A glutamate near the end of the target chain sits among side chains from both halves of an antibody Fv, with two phenylalanines against it and a lysine pairing with its charge. The target is inositol-phosphate phosphatase from Clavibacter michiganensis.

Target sequence: MNTGVPLSLALVGTGFSYDAETRMRQGRVVTDLLGEVRDIRRIGAASLDLCDVAAGRTDACFERGLKPWDHAAGALIAAEAGARVTGTGGGPASAELLIAAHPELARALEERLERPRA

Starting Fv: VH: EVKLVESGGGLVQPGGSLRLSCATSGFDLIFYYMAWVRQPPGKALEWLAFINTNEKRVTTDYSASVKGRFTISRDNSQSILYLQMNTLRAEDSATYYCARDSFYGPDGGYWGQGTLVTVSA VL: QVLMTQTPLSLPVSLGDQASISCRSSQSLVNDYGNTFLEWYLQKPGQSPKLLIYKVSNRASGVPDRFSGSGSGTDFTLKISRVEAEDLGVYYCFQDSFTPATFGGGTKLEIK

A model of the two together, with the target as the first chain:
């Protein structure tokens, strides 16, 4: 897993919900985030996003709406590679939010996910 | 231990300029939005400005009371936040605080001890 | 710009009393992503402000559980269940849901 990468240089993976209303809100967040990060990657599977962070192919990922078995398995893989997996407010990962990144990058990313442009 | 130490305050005449510094330690400035807040003697707190973390696309914003006169900036390599204050007025007399953005939950809400600016003829 | 109105401006209490401070905003503090950044600070005489509550109801590190925050939309409350001498000072609410961020006018908690 990559360390010391600031948000502005970060390659960030994510996915979109199958629910259209949720996906529209996610799109607004991603639109704002594109101005803050190096680039966004969409891979289409949460377990692959977590593996990419673990392998250092991306610097961070965030997901919403994951089933418990999806984030539990991926979180173990990411943790073995030295990645921190957290959720809302730095708490346990959940369907509400999963973030995998080095701790300081994870905090910076969560702020961007919760505050429009700023 | 997170520390924020303001300096550069003092007595200045109306129309003058001052540059405030905020030395930061115990955290990496590149990961945190930063702000300036002031408090005139005996009055309420007033938020002044913020600066984002994106070195390539610096974003700032200001309260209407200081926009166009004050400039927030930072030097990440030196861990210093700045406030350039131009065209100072008597109503700018206050204690000036630098602050780490409060979003970060347990890691948020850190303020310096302040530096006093007095604008007087 | 979001206006923040605190009441009361001064709140005299006896030690051990419950205290309640209100903060109202001129518009909903729910931001475009659905989050509410409403905070409470305490400033003791001669000191810089210290964060008590963030995101409406979460206590900052080291803040006693006698402090609680609540509210939504435009209407927010800070409660102190049993006032102690160390709680005296000026309380500010603060919103950072919308730029420019804004403070309330302050509420002085003082001994009767």

That glutamate is E114. Numbering runs sequentially along each chain; binder residues are marked heavy or light, and unmarked residues are the target's. None of these antibodies has been made or assayed, so structures and outcomes alike are predictions. Each candidate edits the parent sequence, the best design so far.

## Candidate 1

Light N31 hydrogen-bonds to the E114 backbone, while light Y33 lies against V29 and L113 through P116 and hydrogen-bonds to D32. What follows from light N to Y at position 31 and Y to I at position 33?

Result: Binding is far less likely, by the model, and no reliable pose emerges. Isoleucine cannot replace the tyrosine's hydrogen bond, though either edit could be responsible.

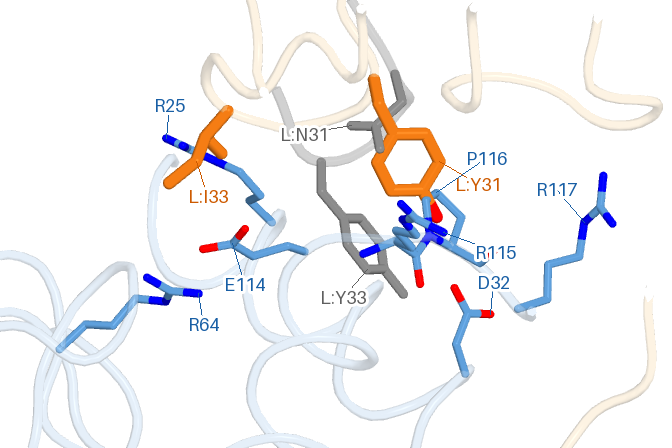
Light Y33I and N31Y overlaid on the parent pose near D32, E114 and P116, with old side chains gray, new ones orange and target residues blue. Dashes in these pictures mark polar contacts in a single prediction; the text goes by what most predictions agree on, which may be fewer bonds.

## Candidate 2

Heavy F31 touches V5, P6 and E104, heavy F103 and heavy Y104 flank E111, and heavy D107 pairs with R107. What if the heavy chain takes F to L at positions 31 and 103, Y to L at position 104 and D to Y at position 107?

Result: Predicted binding is much weaker, with no dependable placement. Removing three rings and a salt bridge together probably strips away too much.

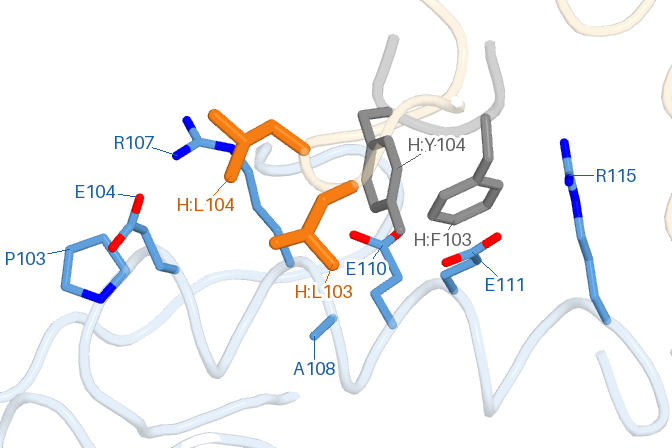
Heavy F103L and Y104L overlaid on the parent pose near R107, E110 and E111.

## Candidate 3

Heavy Y33 hydrogen-bonds to R112, heavy R57 to the G35 backbone, and heavy F103 covers E110, E111, E114 and R115. How do heavy Y to G at position 33, R to H at position 57 and F to V at position 103 fare?

Result: The model finds binding far less likely and leaves the pose uncertain. The shorter residues may fail to reach their partners.

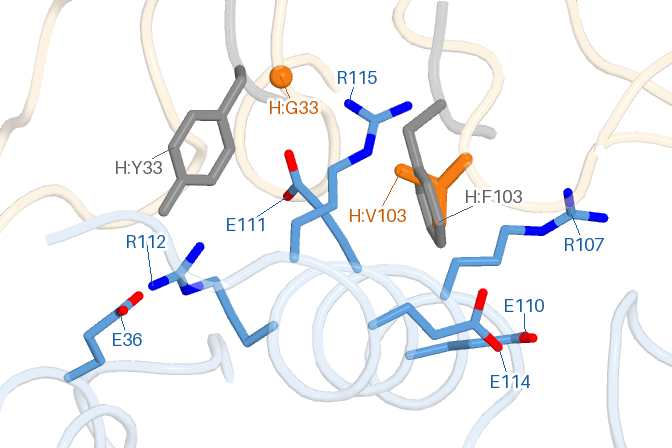
Heavy F103V and Y33G beside E111, R112 and E114.

## Candidate 4

The edits are heavy I to V at position 30, Y to F at position 33 and D to E at position 107, plus light F to N at position 37. The old residues meet P6, R112, R107 and the E114–R115 pair, respectively. What happens?

Result: This candidate is predicted to bind much more weakly and cannot be placed reliably. Losing the light-chain ring is the most drastic chemical change, but its effect is not isolated.

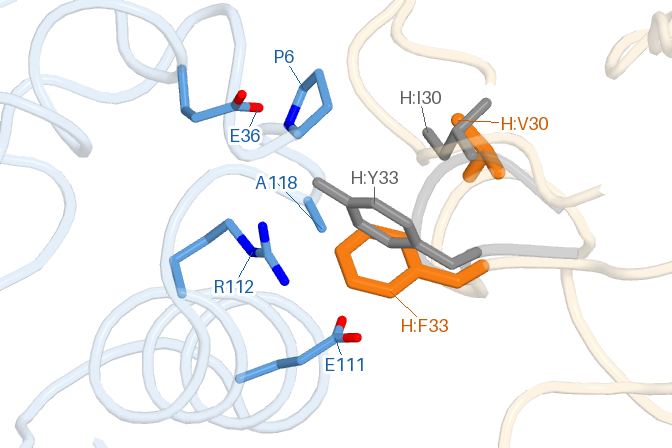
Heavy Y33F and I30V overlaid on the parent pose near P6, E111 and R112.

## Candidate 5

Heavy D28 sits near the like-charged E104, heavy E55 grazes S8, and heavy T53 and heavy T59 lack lasting contacts. What comes of heavy D to N at position 28, T to K at position 53, E to T at position 55 and T to Y at position 59?

Result: It is predicted to bind far more tightly and becomes the parent sequence. Heavy K53 forms a salt bridge with E111, heavy T55 rests on L7 and E36, and heavy Y59 hydrogen-bonds to E36. Removing two acids and adding a base plausibly suits this glutamate-rich surface, though no single edit can claim the gain.

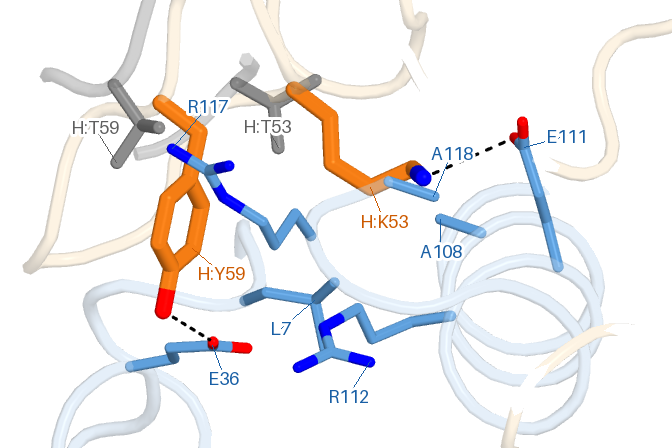
Heavy T53K and T59Y with E36, A108, E111 and R117.

## Candidate 6

Heavy F31 now nestles among G4, V5, P6, E104, L105 and A108. Light F37 lies on E114 and R115, and light K55 pairs with E114. What about heavy F to L at position 31, with light F to Y at position 37 and K to R at position 55?

Result: Computed binding is much weaker, and the pose is unresolved. Each edit is chemically mild, which suggests that exact shape matters at one or more of these positions.

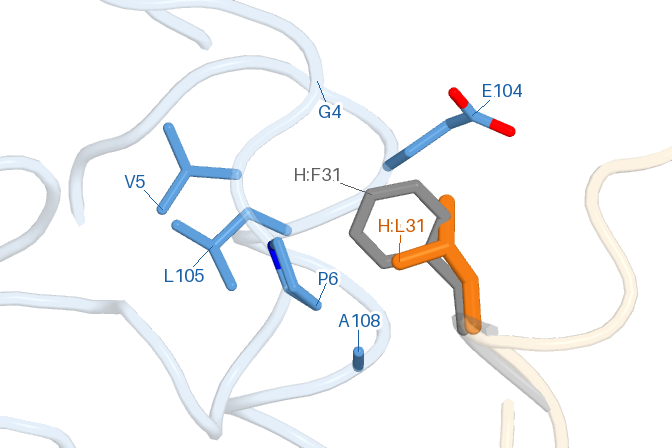
Heavy F31L overlaid on the parent pose among V5, P6, E104 and L105.

## Candidate 7

Suppose only those two neighbors of E114 change: light F to L at position 37 and K to Q at position 55. How does the model respond?

Result: It makes binding far less likely and offers no trustworthy pose. Neutral glutamine cannot keep the salt bridge, and leucine probably covers less of E114.

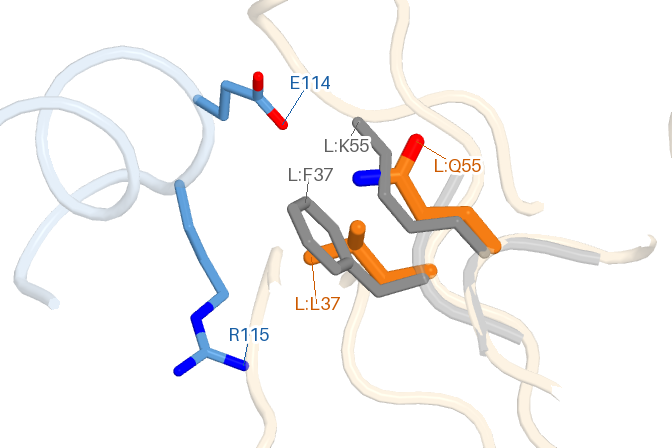
Light K55Q and F37L overlaid on the parent pose beside E114 and R115.

## Candidate 8

Heavy N52 touches A118, heavy Y59 hydrogen-bonds to E36, and light N35 to the E114 backbone. What is the effect of heavy N to D at position 52 and Y to T at position 59, with light N to F at position 35?

Result: Predicted binding tightens, and all three edits carry forward. Heavy D52 forms a salt bridge with R112 despite lying near E36, light F35 presses against E114, and heavy T59 loses steady contact. The new charge pair and ring may outweigh the surrendered hydrogen bonds.

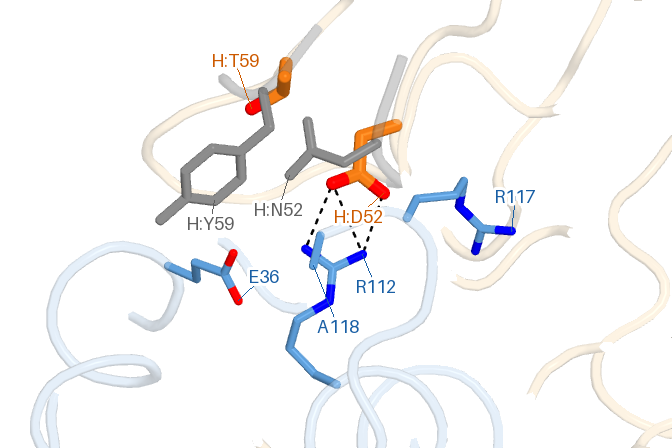
Heavy N52D and Y59T with E36, R112 and R117.

## Candidate 9

Heavy Y33 now leans on R117, and light F35 on E114. Which way do heavy Y to S at position 33 and light F to Y at position 35 move the prediction?

Result: The candidate is more likely to bind, by the model, and becomes the parent sequence. Heavy S33 makes no lasting contact, light Y35 stays on E114, and heavy D101 switches its salt bridge from R107 to R115. The contacts do not clearly explain the gain.

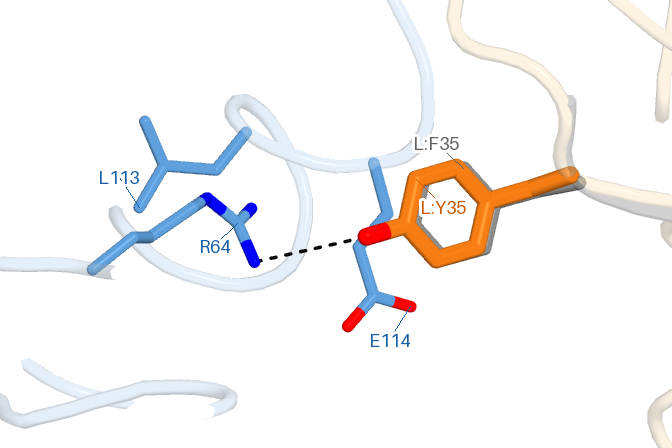
Light F35Y with R64, L113 and E114.

## Candidate 10

Heavy N54 hydrogen-bonds to S8, heavy D107 pairs with R107, and light F37 and light D96 both meet R115. What if heavy N to G at position 54 and D to Y at position 107 join light F to Y at position 37 and D to Y at position 96?

Result: Much weaker binding is predicted, without a credible pose. A likely cause is that two target arginines lose acidic partners while S8 loses a side-chain hydrogen bond.

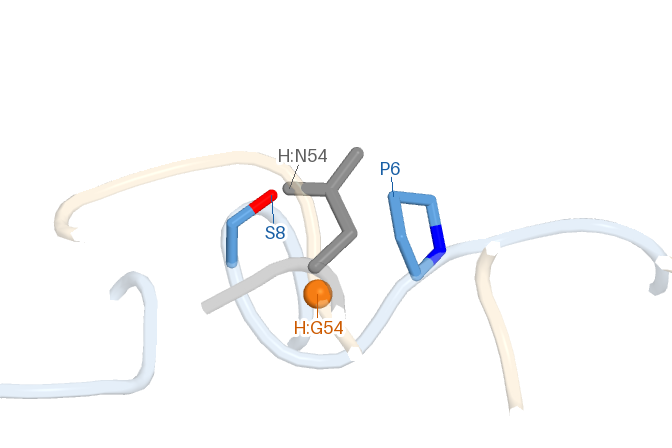
Heavy N54G overlaid on the parent pose beside P6 and S8.

## Candidate 11

Heavy F27 brushes E104, while light F37, light K55 and light D96 hold the E114–R115 pair. How does heavy F to V at position 27 fare alongside light F to L at position 37, K to R at position 55 and D to E at position 96?

Result: It is predicted to bind more weakly. Both salt bridges survive and light R55 adds one to E110, but light L37 no longer covers E114, and heavy N28 and heavy Y32 lose hydrogen bonds to E104. The extra charge pair apparently cannot repay those losses.

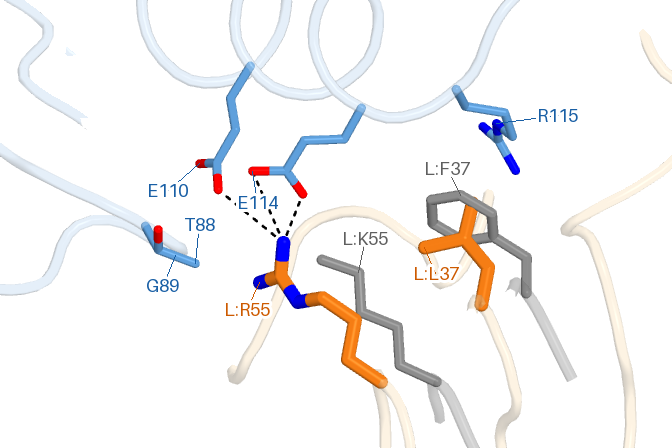
Light K55R and F37L with E110, E114 and R115.

## Candidate 12

Heavy D52 pairs with R112, heavy K53 with E111, and heavy T55 touches L7 and E36; light N58 has no steady partner. What follows from heavy D to N at position 52, K to N at position 53 and T to D at position 55, plus light N to Y at position 58?

Result: Predicted binding is about the same, so the parent sequence stays. Heavy N53 and heavy S33 hydrogen-bond to E111, and heavy D55 to S8, perhaps compensating for the lost salt bridges.

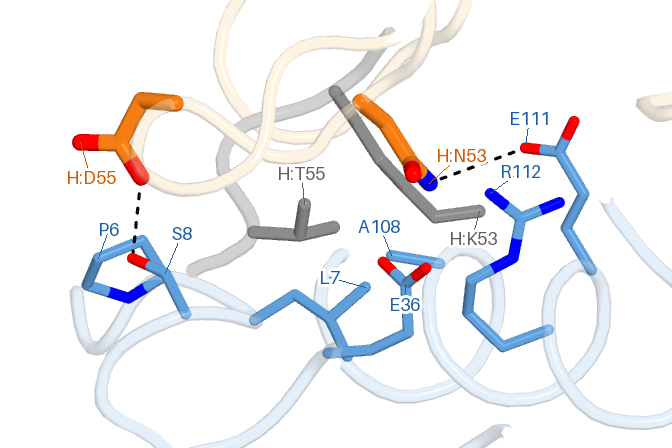
Heavy K53N and T55D with S8, E36 and E111.

## Candidate 13

The edits are heavy N to P at position 28, T to R at position 55 and D to Y at position 107, plus light Y to W at position 33. The old residues' partners include E104, E36, R107 and D32, respectively. What is the outcome?

Result: By the model, binding is far less likely. Heavy P28, heavy Y107 and light W33 still touch their partners but lose the hydrogen bonds or salt bridge, and heavy R55 finds no stable contact. Proline lacks a backbone NH to donate, and packing alone seems a poor substitute for these polar links.

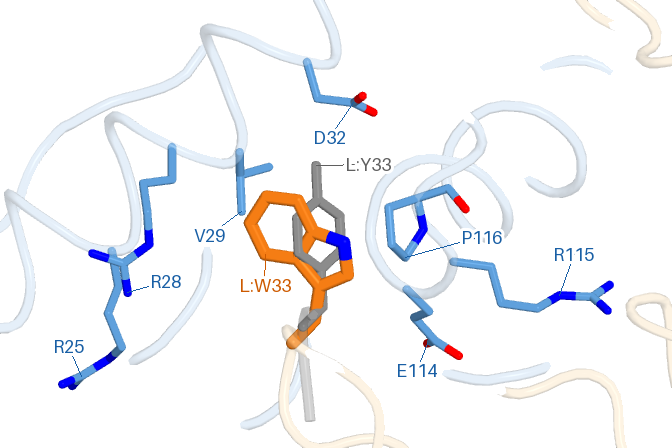
Light Y33W with R28, V29, D32 and P116.

## Candidate 14

Heavy F31 lies between P6 and L105, heavy T59 skims R117, and light Y33 and light Y35 touch E114. What comes of heavy F to L at position 31 and T to H at position 59, with light Y to G at position 33 and Y to F at position 35?

Result: Modelled binding weakens sharply. Heavy L31 keeps only E104, and light G33 hardly reaches the target. A new hydrogen bond from heavy H59 to E36 apparently cannot offset the two missing rings.

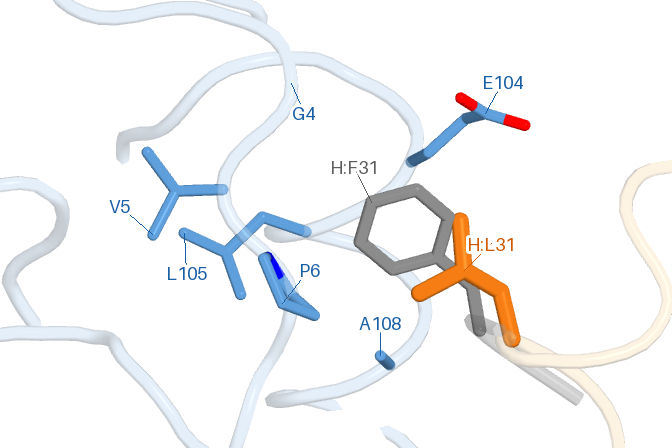
Heavy F31L with V5, P6, E104 and L105.

## Candidate 15

Heavy F31 occupies that same patch, heavy S102 has no regular contact, and light F37 covers E114 and R115. What about heavy F to S at position 31 and S to F at position 102, with light F to Y at position 37?

Result: It is predicted to bind far more weakly. Light Y37 adds a hydrogen bond to E114, but heavy S31 and heavy F102 only graze the target. Vacating the largely nonpolar patch is the likeliest cost.

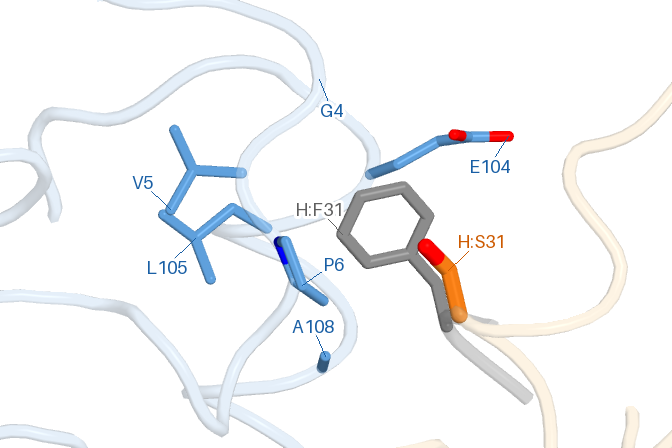
Heavy F31S with P6, E104, L105 and A108.

## What this target wants

The best design is candidate 9, which builds on candidates 5 and 8 and is predicted to bind far more tightly than the start. It carries heavy N28, S33, D52, K53 and T55, together with light Y35; heavy position 59 is back to threonine.

Final Fv: VH: EVKLVESGGGLVQPGGSLRLSCATSGFNLIFYSMAWVRQPPGKALEWLAFIDKNTKRVTTDYSASVKGRFTISRDNSQSILYLQMNTLRAEDSATYYCARDSFYGPDGGYWGQGTLVTVSA VL: QVLMTQTPLSLPVSLGDQASISCRSSQSLVNDYGYTFLEWYLQKPGQSPKLLIYKVSNRASGVPDRFSGSGSGTDFTLKISRVEAEDLGVYYCFQDSFTPATFGGGTKLEIK

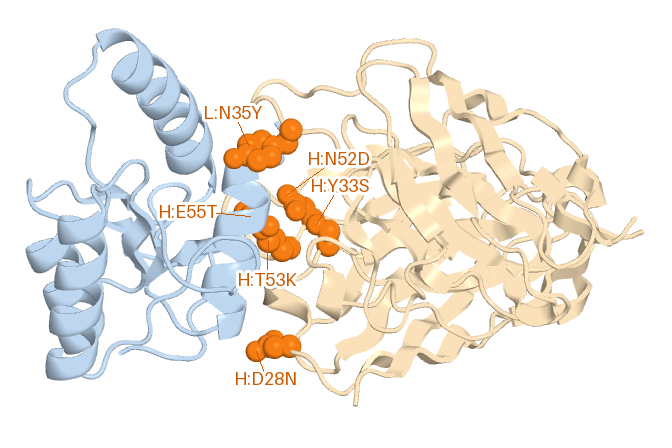
The final complex, with the target pale blue, the binder pale orange and side chains that differ from the start as orange spheres.

The predictions favor a phenylalanine at heavy 31 for the patch around P6 and L105, and a tyrosine at light 33 that both packs and hydrogen-bonds to D32. Around E114 they favor rings at heavy 103, light 35 and light 37, with a positive charge at light 55. Acids at heavy 107 and light 96 answer R107 and R115. Neutral residues at heavy 28 and 55 suit the nearby glutamates, while heavy 52 and 53 accept either charged partners for R112 and E111 or, alongside an acid at heavy 55, asparagines.

Because edits always come in groups, these preferences are inferences. The predictions argue against shrinking the well-packed rings, replacing the acids at heavy 107 and light 96 with aromatic bulk, or giving up broad packing for one extra polar contact.